User: The target is the PSP1 C-terminal domain of Bacillus subtilis stage 0 sporulation protein YaaT.

Target sequence: RKVIRVADDRDLLIVEENKQEALSAFDICQKKVIEHGLDMKLVDVEFTFDRNKVIFYFTADGRVDFRELVKDLASIFKTRIELRQI

Starting nanobody, numbered sequentially like the target: EVQLVESGGGLVQAGGSLRLFCAASGFTVSNAWMAWLRQAPGKRREWVATISSDGRIAYADSVKDRFTISRDNAKNTVSLQMNSLKPEDTAIYFCARRDRPGKTSGEDAYAYWGQGTQVTVSS

Modelled complex:
Amino acid sequence: RKVIRVADDRDLLIVEENKQEALSAFDICQKKVIEHGLDMKLVDVEFTFDRNKVIFYFTADGRVDFRELVKDLASIFKTRIELRQI
Amino acid sequence: EVQLVESGGGLVQAGGSLRLFCAASGFTVSNAWMAWLRQAPGKRREWVATISSDGRIAYADSVKDRFTISRDNAKNTVSLQMNSLKPEDTAIYFCARRDRPGKTSGEDAYAYWGQGTQVTVSS
Repeated sequence: RKVIRVADDRDLLIVEENKQEALSAFDICQKKVIEHGLDMKLVDVEFTFDRNKVIFYFTADGRVDFRELVKDLASIFKTRIELRQI
Repeated sequence: EVQLVESGGGLVQAGGSLRLFCAASGFTVSNAWMAWLRQAPGKRREWVATISSDGRIAYADSVKDRFTISRDNAKNTVSLQMNSLKPEDTAIYFCARRDRPGKTSGEDAYAYWGQGTQVTVSS
């Protein structure tokens, strides 16, 4: 009989690492928002399913020029950055 | 007239501490975004710490856990406590005010600057 492989502790570690990456990304972006003095409130962070993009959800009253913020975030995360106003 | 005057700089050995003060006049510091920046010889000004009008605080990674920004609304001052100083902290330290709302970023976003106070950390 072939032994069917079940999920192991490594699978659970990967899930926890993904959660910690999202929490870390939130904190990094919040710090950069304050550093840049931008009048926006970060709400949530999401890595896309293919993990080639990070989406930062924010609220603001009106338009915010976040071009410099995006450059900083792209340099830090080495991936595509999207800021999405909700 | 808006004025910012820094003080508290000096010469200190590595591992030591200094506290910088920024006395503000012509506005109330609790209504503004206040920051400390520094400029080492031959380098661009670098952001150090910010305290927002609503009390949010952030630090550059190079100074996190060693420096503490605070404000005293009764005295209309902002302070920077600098502990565990390193030679690479040697710079002129500037207090700056950012206009509100903060819809742009970069050094041009600071409309008012003090003259700076020199901090020198010897090894």

Expert: Every structure and binding effect here is a computational prediction, not a measurement.

User: What does K103L in the nanobody's CDR3 do?

Expert: Lys103 has no identifiable partner, because the starting design cannot be placed reliably on the target. The substitution is predicted to be harmless but no help. Placement is still uncertain with leucine, and the starting design remains the current lead.

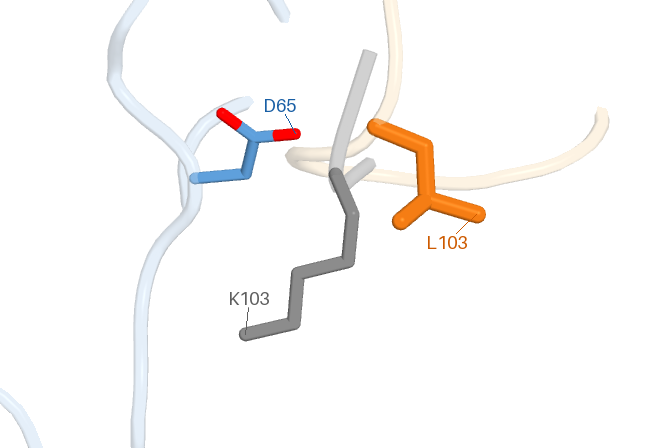
K103L is shown with target Asp65, with the old side chain in gray, the new one in orange and the target in blue. In every panel, a dashed line is a polar contact in that particular model; the text counts only contacts that most of the models share.

User: What about K103L together with W33N in CDR1 and A109G in CDR3?

Expert: Again, the old residues have no dependable contacts. This trial scores slightly above the start and becomes the current lead. The binder now has a defined position: Asn33 grazes target Gly37, Leu103 grazes target Asp65, and Gly109 has no lasting partner. Removing the bulky tryptophan may let the target's loop approach, but that substitution is not tested alone.

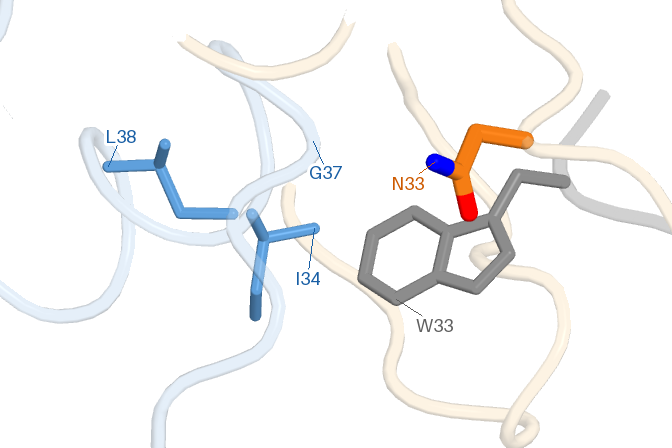
W33N is shown with target Ile34, Gly37 and Leu38.

User: How do A58M and Y59E in CDR2 fare with P101L in CDR3?

Expert: Ala58 rests against target Lys31 and Ile34, Tyr59 brushes that same lysine, and Pro101 lies against target Gly37. The combination is computed to be unfavorable and is dropped. The binder loses its clear placement, perhaps because methionine crowds the target helix or because CDR3 needs proline's rigidity.

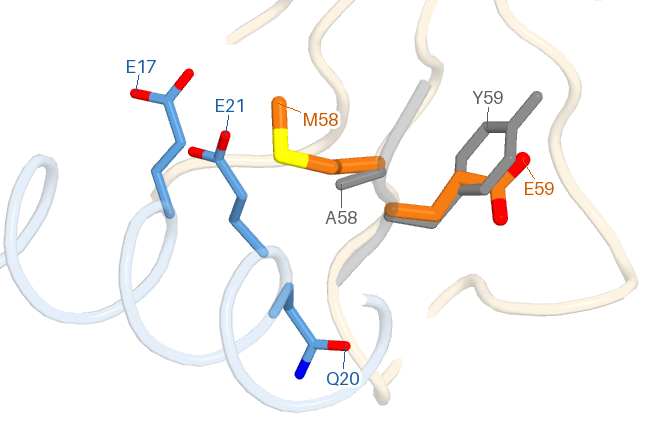
A58M and Y59E are shown with target Glu17, Gln20 and Glu21.

User: And S105R in CDR3?

Expert: Ser105 makes no consistent contact with the target. Arginine scores level with the current lead and is not kept. The modelled arrangement becomes uncertain, so there is no telling whether the added positive charge finds a partner.

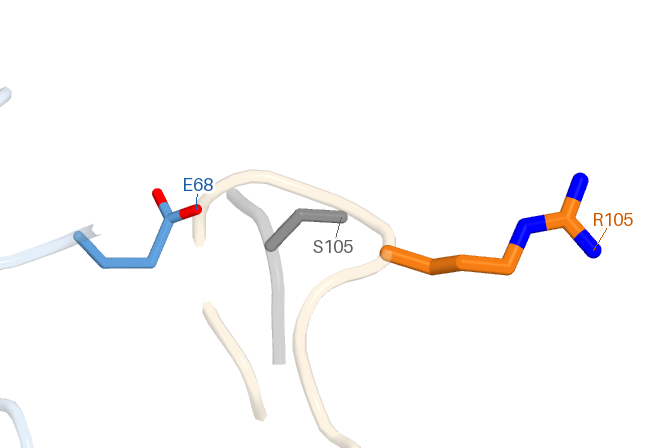
S105R is shown with target Glu68.

User: What happens with T50K and R56V in CDR2, plus L103H?

Expert: Thr50 and Arg56 both lean on target Ile34, and Arg56 also hydrogen-bonds to the backbone of target Leu38 and Met40. Leu103 just reaches target Asp65. The trial is predicted to be roughly neutral, and the current lead stays. No reliable binding geometry remains, so contacts cannot explain why these replacements cost so little.

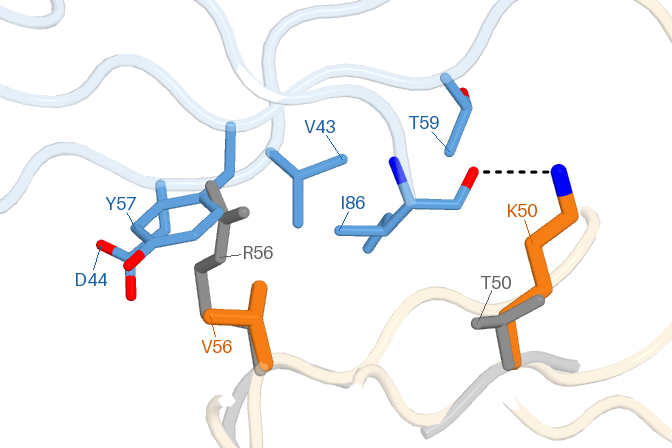
R56V and T50K are shown with target Val43, Asp44, Tyr57, Thr59 and Ile86.

User: What about T28S and M34I in CDR1, with E107D in CDR3?

Expert: None of the old residues steadily touches the target. The set is computed to be harmless, without a gain, and is not adopted. The new residues also stay out of contact. Elsewhere, binder Asp54 forms a salt bridge with target Lys41, binder Arg56 settles against that lysine, and the backbone of binder Gly102 hydrogen-bonds to target His36. Extra contacts evidently do not guarantee a better prediction.

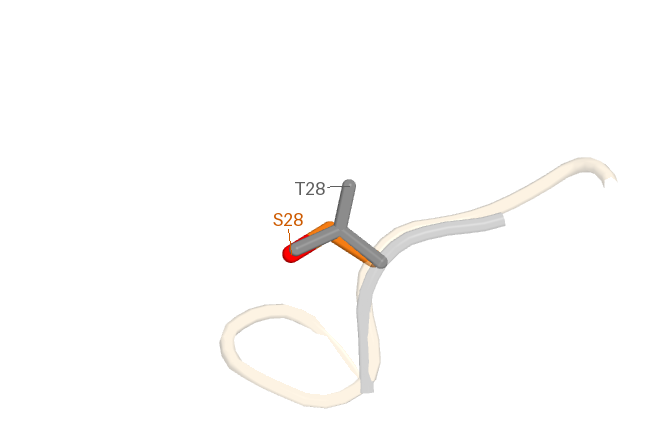
T28S is shown with no target residue close enough to draw.

User: What does R98I in CDR3 do alone?

Expert: Arg98 lies against target Glu35 and His36 at the end of a helix and hydrogen-bonds to their backbone. Isoleucine scores far above it, making this the current lead. Ile98 only skims target Glu35, His36 and Gly37, but other binder residues engage: Asn33 presses against target Gly37, Asp54 pairs with target Lys41, and Thr104 hydrogen-bonds to target His36. A shorter, uncharged side chain probably lets the surrounding loops seat better around the helix end.

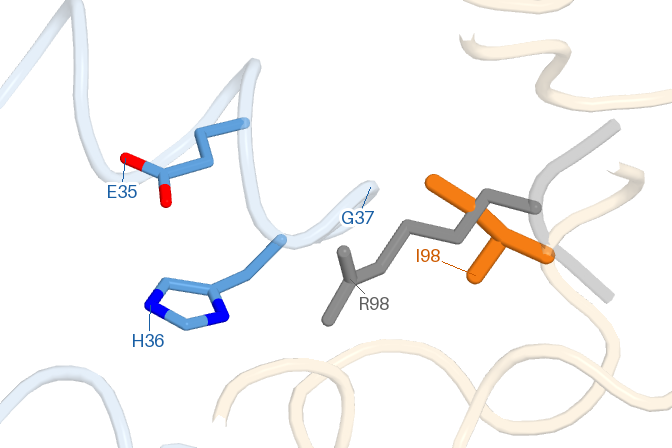
R98I is shown with target Glu35, His36 and Gly37.

User: How does I98R do alongside L103I and Y110F, all in CDR3?

Expert: Ile98 lightly touches target Glu35 through Gly37, Leu103 now rests on target Glu68, and Tyr110 grazes target Glu35. The trial is predicted to be very harmful and is discarded. Arg98 regains its bond to the target's Glu35 backbone, Ile103 scarcely reaches target Glu68, and Phe110 has no steady partner. Binder Pro101 and Ser105 gain contacts, but Asn33 loses its hold on target Gly37 and Asp54 loses its salt bridge. The previous trial makes arginine the likeliest cause, though the other substitutions may contribute.

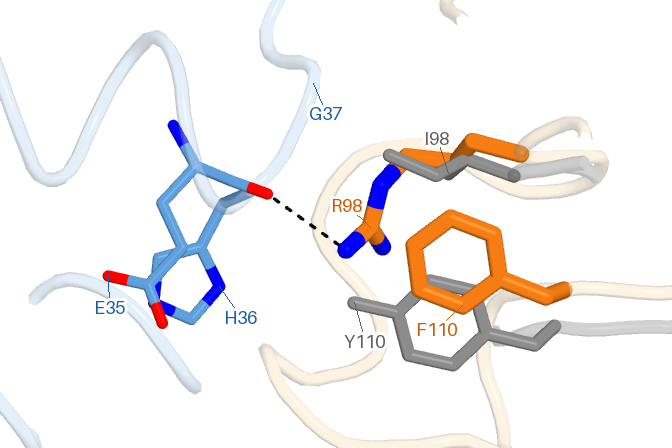
I98R and Y110F are shown with target Glu35, His36 and Gly37.

User: What about R56F with the CDR3 substitutions G102L and T104N?

Expert: Arg56 contacts target Ile34 and the backbone of target Leu38 and Met40. Gly102 makes a backbone-to-backbone hydrogen bond with target His36, which Thr104 both bonds to and rests against. This variant scores far below the current lead and has no trustworthy placement. It plausibly disturbs the CDR2 and CDR3 footholds at once, although the effects cannot be separated.

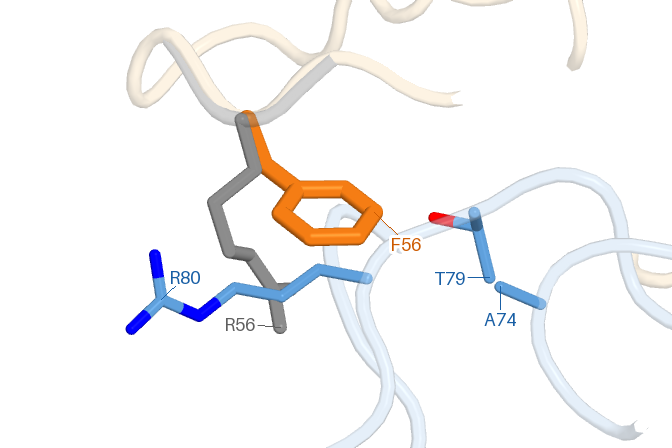
R56F is shown with target Ala74, Thr79 and Arg80.

User: And A58Y by itself?

Expert: Ala58 tucks its methyl group against target Lys31 and Ile34. Tyrosine is computed to be strongly unfavorable, so alanine stays. The binder no longer settles in a definite position, which suggests that a ring cannot fit where CDR2 lies so close to the helix.

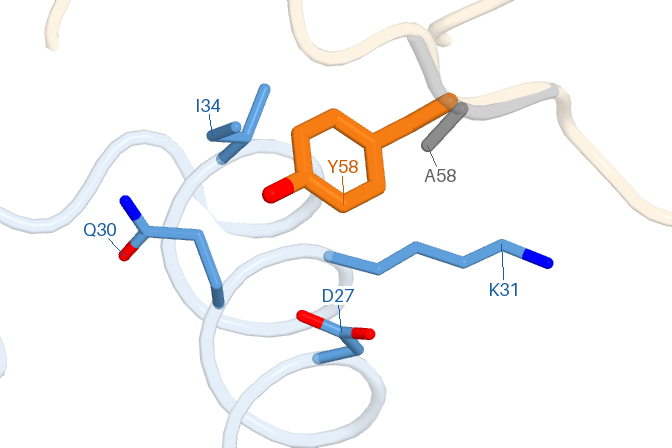
A58Y is shown with target Asp27, Gln30, Lys31 and Ile34.

User: What does R56W do?

Expert: Arg56 covers target Ile34 and bonds to the following loop's backbone, though it also sits near the like charge of target Lys41. Tryptophan is predicted to be very harmful and is rejected. No dependable complex emerges. Any relief from repulsion seems to be outweighed, probably because a rigid ring cannot reproduce arginine's flexible reach and hydrogen bonding.

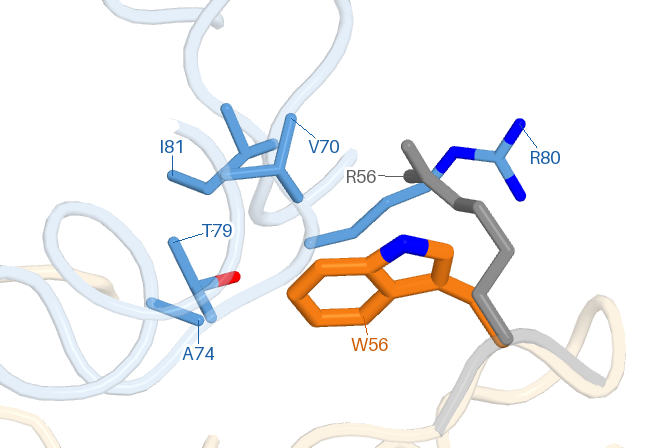
R56W is shown with target Val70, Ala74, Thr79, Arg80 and Ile81.

User: How do T28S, I98L and G109T fare together?

Expert: Thr28 and Gly109 have no regular partners, while Ile98 skims target Glu35, His36 and Gly37. The trial scores below the current lead and is set aside. Leu98 keeps those light contacts and Thr109 brushes target His36, but the binder shifts. Its Thr50 and Arg100 gain hydrogen bonds to the target backbone, while its Asp54, Ala58 and Pro101 lose contact with target Lys41, Lys31 and Leu38, respectively. Altered branching at 98 or added bulk at 109 may push it into a poorer fit.

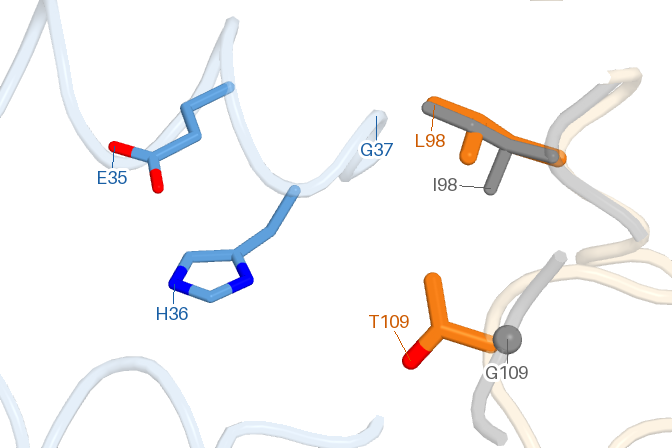
I98L and G109T are shown with target Glu35, His36 and Gly37.

User: What about L103Y?

Expert: Leu103 lies against target Glu68. Tyrosine is predicted to be harmless but no better, so leucine stays. Tyr103 hydrogen-bonds to target Asp65 and Arg67 and rests on target Asp65 and Glu68. Binder Thr104 gains a bond to the target's Glu35 backbone, while binder Asp54 loses its salt bridge. The new polar contacts may do little more than replace bonds to water.

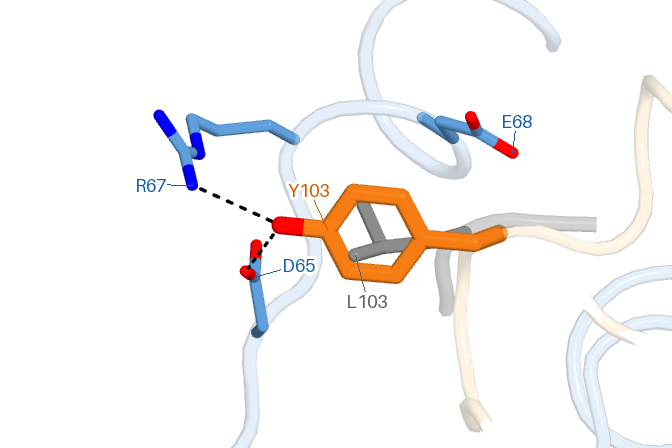
L103Y is shown with target Asp65, Arg67 and Glu68.

User: And R56T?

Expert: Arg56 stretches past target Ile34 to the backbone of target Leu38 and Met40. Threonine is computed to be highly unfavorable and is not kept. The binder's position becomes unclear. Threonine can form hydrogen bonds but is probably too short to make these, so the trouble with tryptophan is unlikely to be bulk alone.

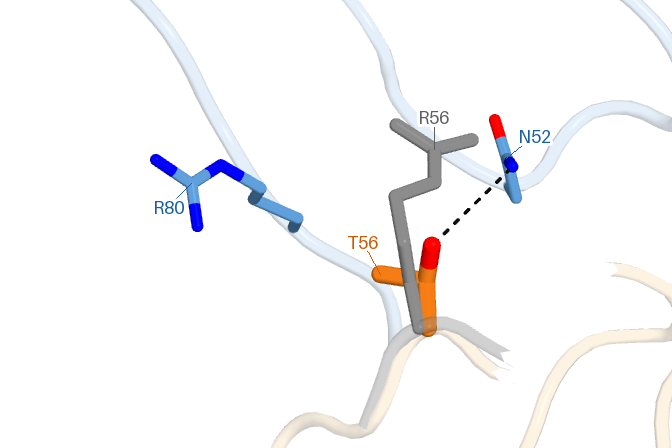
R56T is shown with target Asn52 and Arg80.

User: What happens with A32S and M34I in CDR1, plus S52A in CDR2?

Expert: Ala32, Met34 and Ser52 all lack steady target contacts. The combination is predicted to be helpful and becomes the current lead. The replacements make no steady contacts either, so the interface does not explain the gain. They might adjust the loops that present binder Asn33 and Arg56, but no single substitution can take the credit.

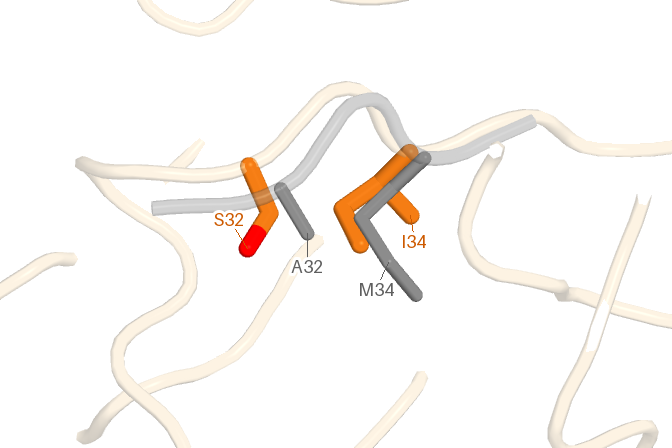
A32S and M34I are shown with no target residue close enough to draw.

User: What about N33S, A58D and, in CDR3, G106R?

Expert: Asn33 hydrogen-bonds to the backbone of target Gly37, Ala58 sits against target Lys31 and Ile34, and Gly106 has no lasting partner. The trial scores far below the current lead, which stands. The variant cannot be docked with confidence. Serine may fall short of the backbone, and aspartate may bring an unwelcome charge against target Ile34, but any of the substitutions could be responsible.

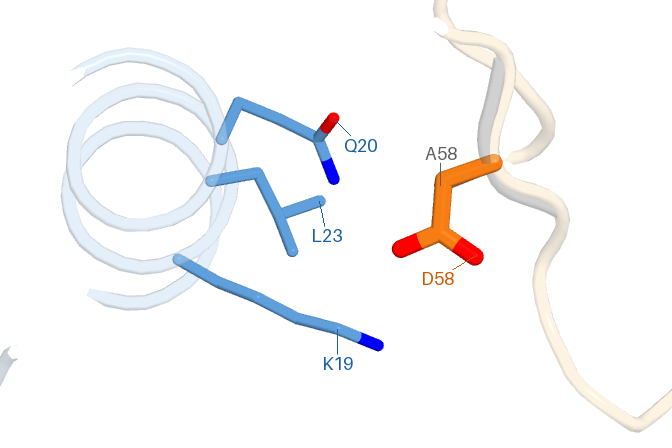
A58D is shown with target Lys19, Gln20 and Leu23.

User: How do R56V, Y59L and G102V fare?

Expert: Arg56 now contacts target Ile34 and the target's Met40 backbone, Tyr59 grazes target Lys31, and Gly102 bonds backbone to backbone with target His36. The set is computed to be strongly unfavorable and is dropped. It has no convincing placement. Losing arginine probably matters, and valine may also distort the loop at 102. The earlier, neutral trial containing R56V is judged against a much lower-scoring design, which perhaps has less to lose.

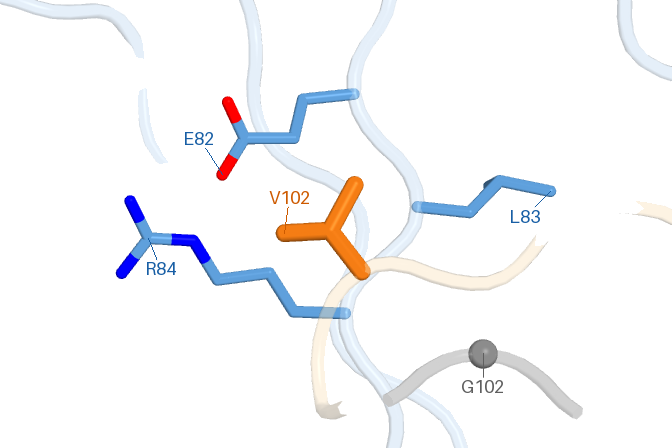
G102V is shown with target Glu82, Leu83 and Arg84.

User: Which design comes out best overall?

Expert: The best carries A32S, W33N, M34I, S52A, R98I, K103L and A109G. It scores far above the start, and its interface is predicted with moderate confidence.

Final sequence: EVQLVESGGGLVQAGGSLRLFCAASGFTVSNSNIAWLRQAPGKRREWVATIASDGRIAYADSVKDRFTISRDNAKNTVSLQMNSLKPEDTAIYFCARIDRPGLTSGEDGYAYWGQGTQVTVSS

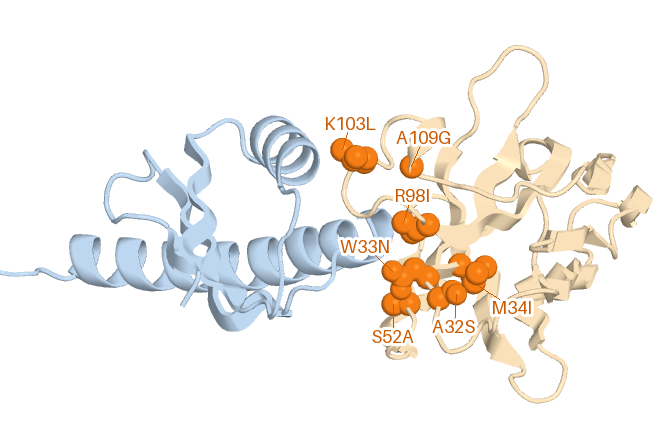
The final complex is shown with the target in pale blue, the binder in pale orange and the side chains that differ from the start as orange spheres.

User: What does this target want from a binder?

Expert: The predictions favor a binder that fits around the target helix bearing Lys31 to His36 and the loop after it. Along that helix, binder Thr50, Arg56 and Ala58 meet target Ile34. In the binder's framework, Trp47 rests on target Lys31 and Glu35, and Asp61 forms a salt bridge with that lysine, though neither position is varied. Binder position 56 favors arginine, which reaches the target's loop backbone, over tryptophan or threonine. Position 58 favors a small side chain, since every variant with something larger than alanine scores lower.

At the helix end, the clearest computed gain comes from compact, nonpolar isoleucine in place of arginine at binder position 98. Around it, binder Asn33 bonds to the backbone of target Gly37, Pro101 lies on target Leu38, and Gly102 and Thor104 hold target His36. These look worth keeping, though they are only changed in combinations. Binder Leu103, Thor104 and Ser105 engage target Glu68, and position 103 also accepts tyrosine.

The predictions argue against crowding position 58, giving up Arg56, restoring Arg98, or choosing a substitution merely because it adds hydrogen bonds.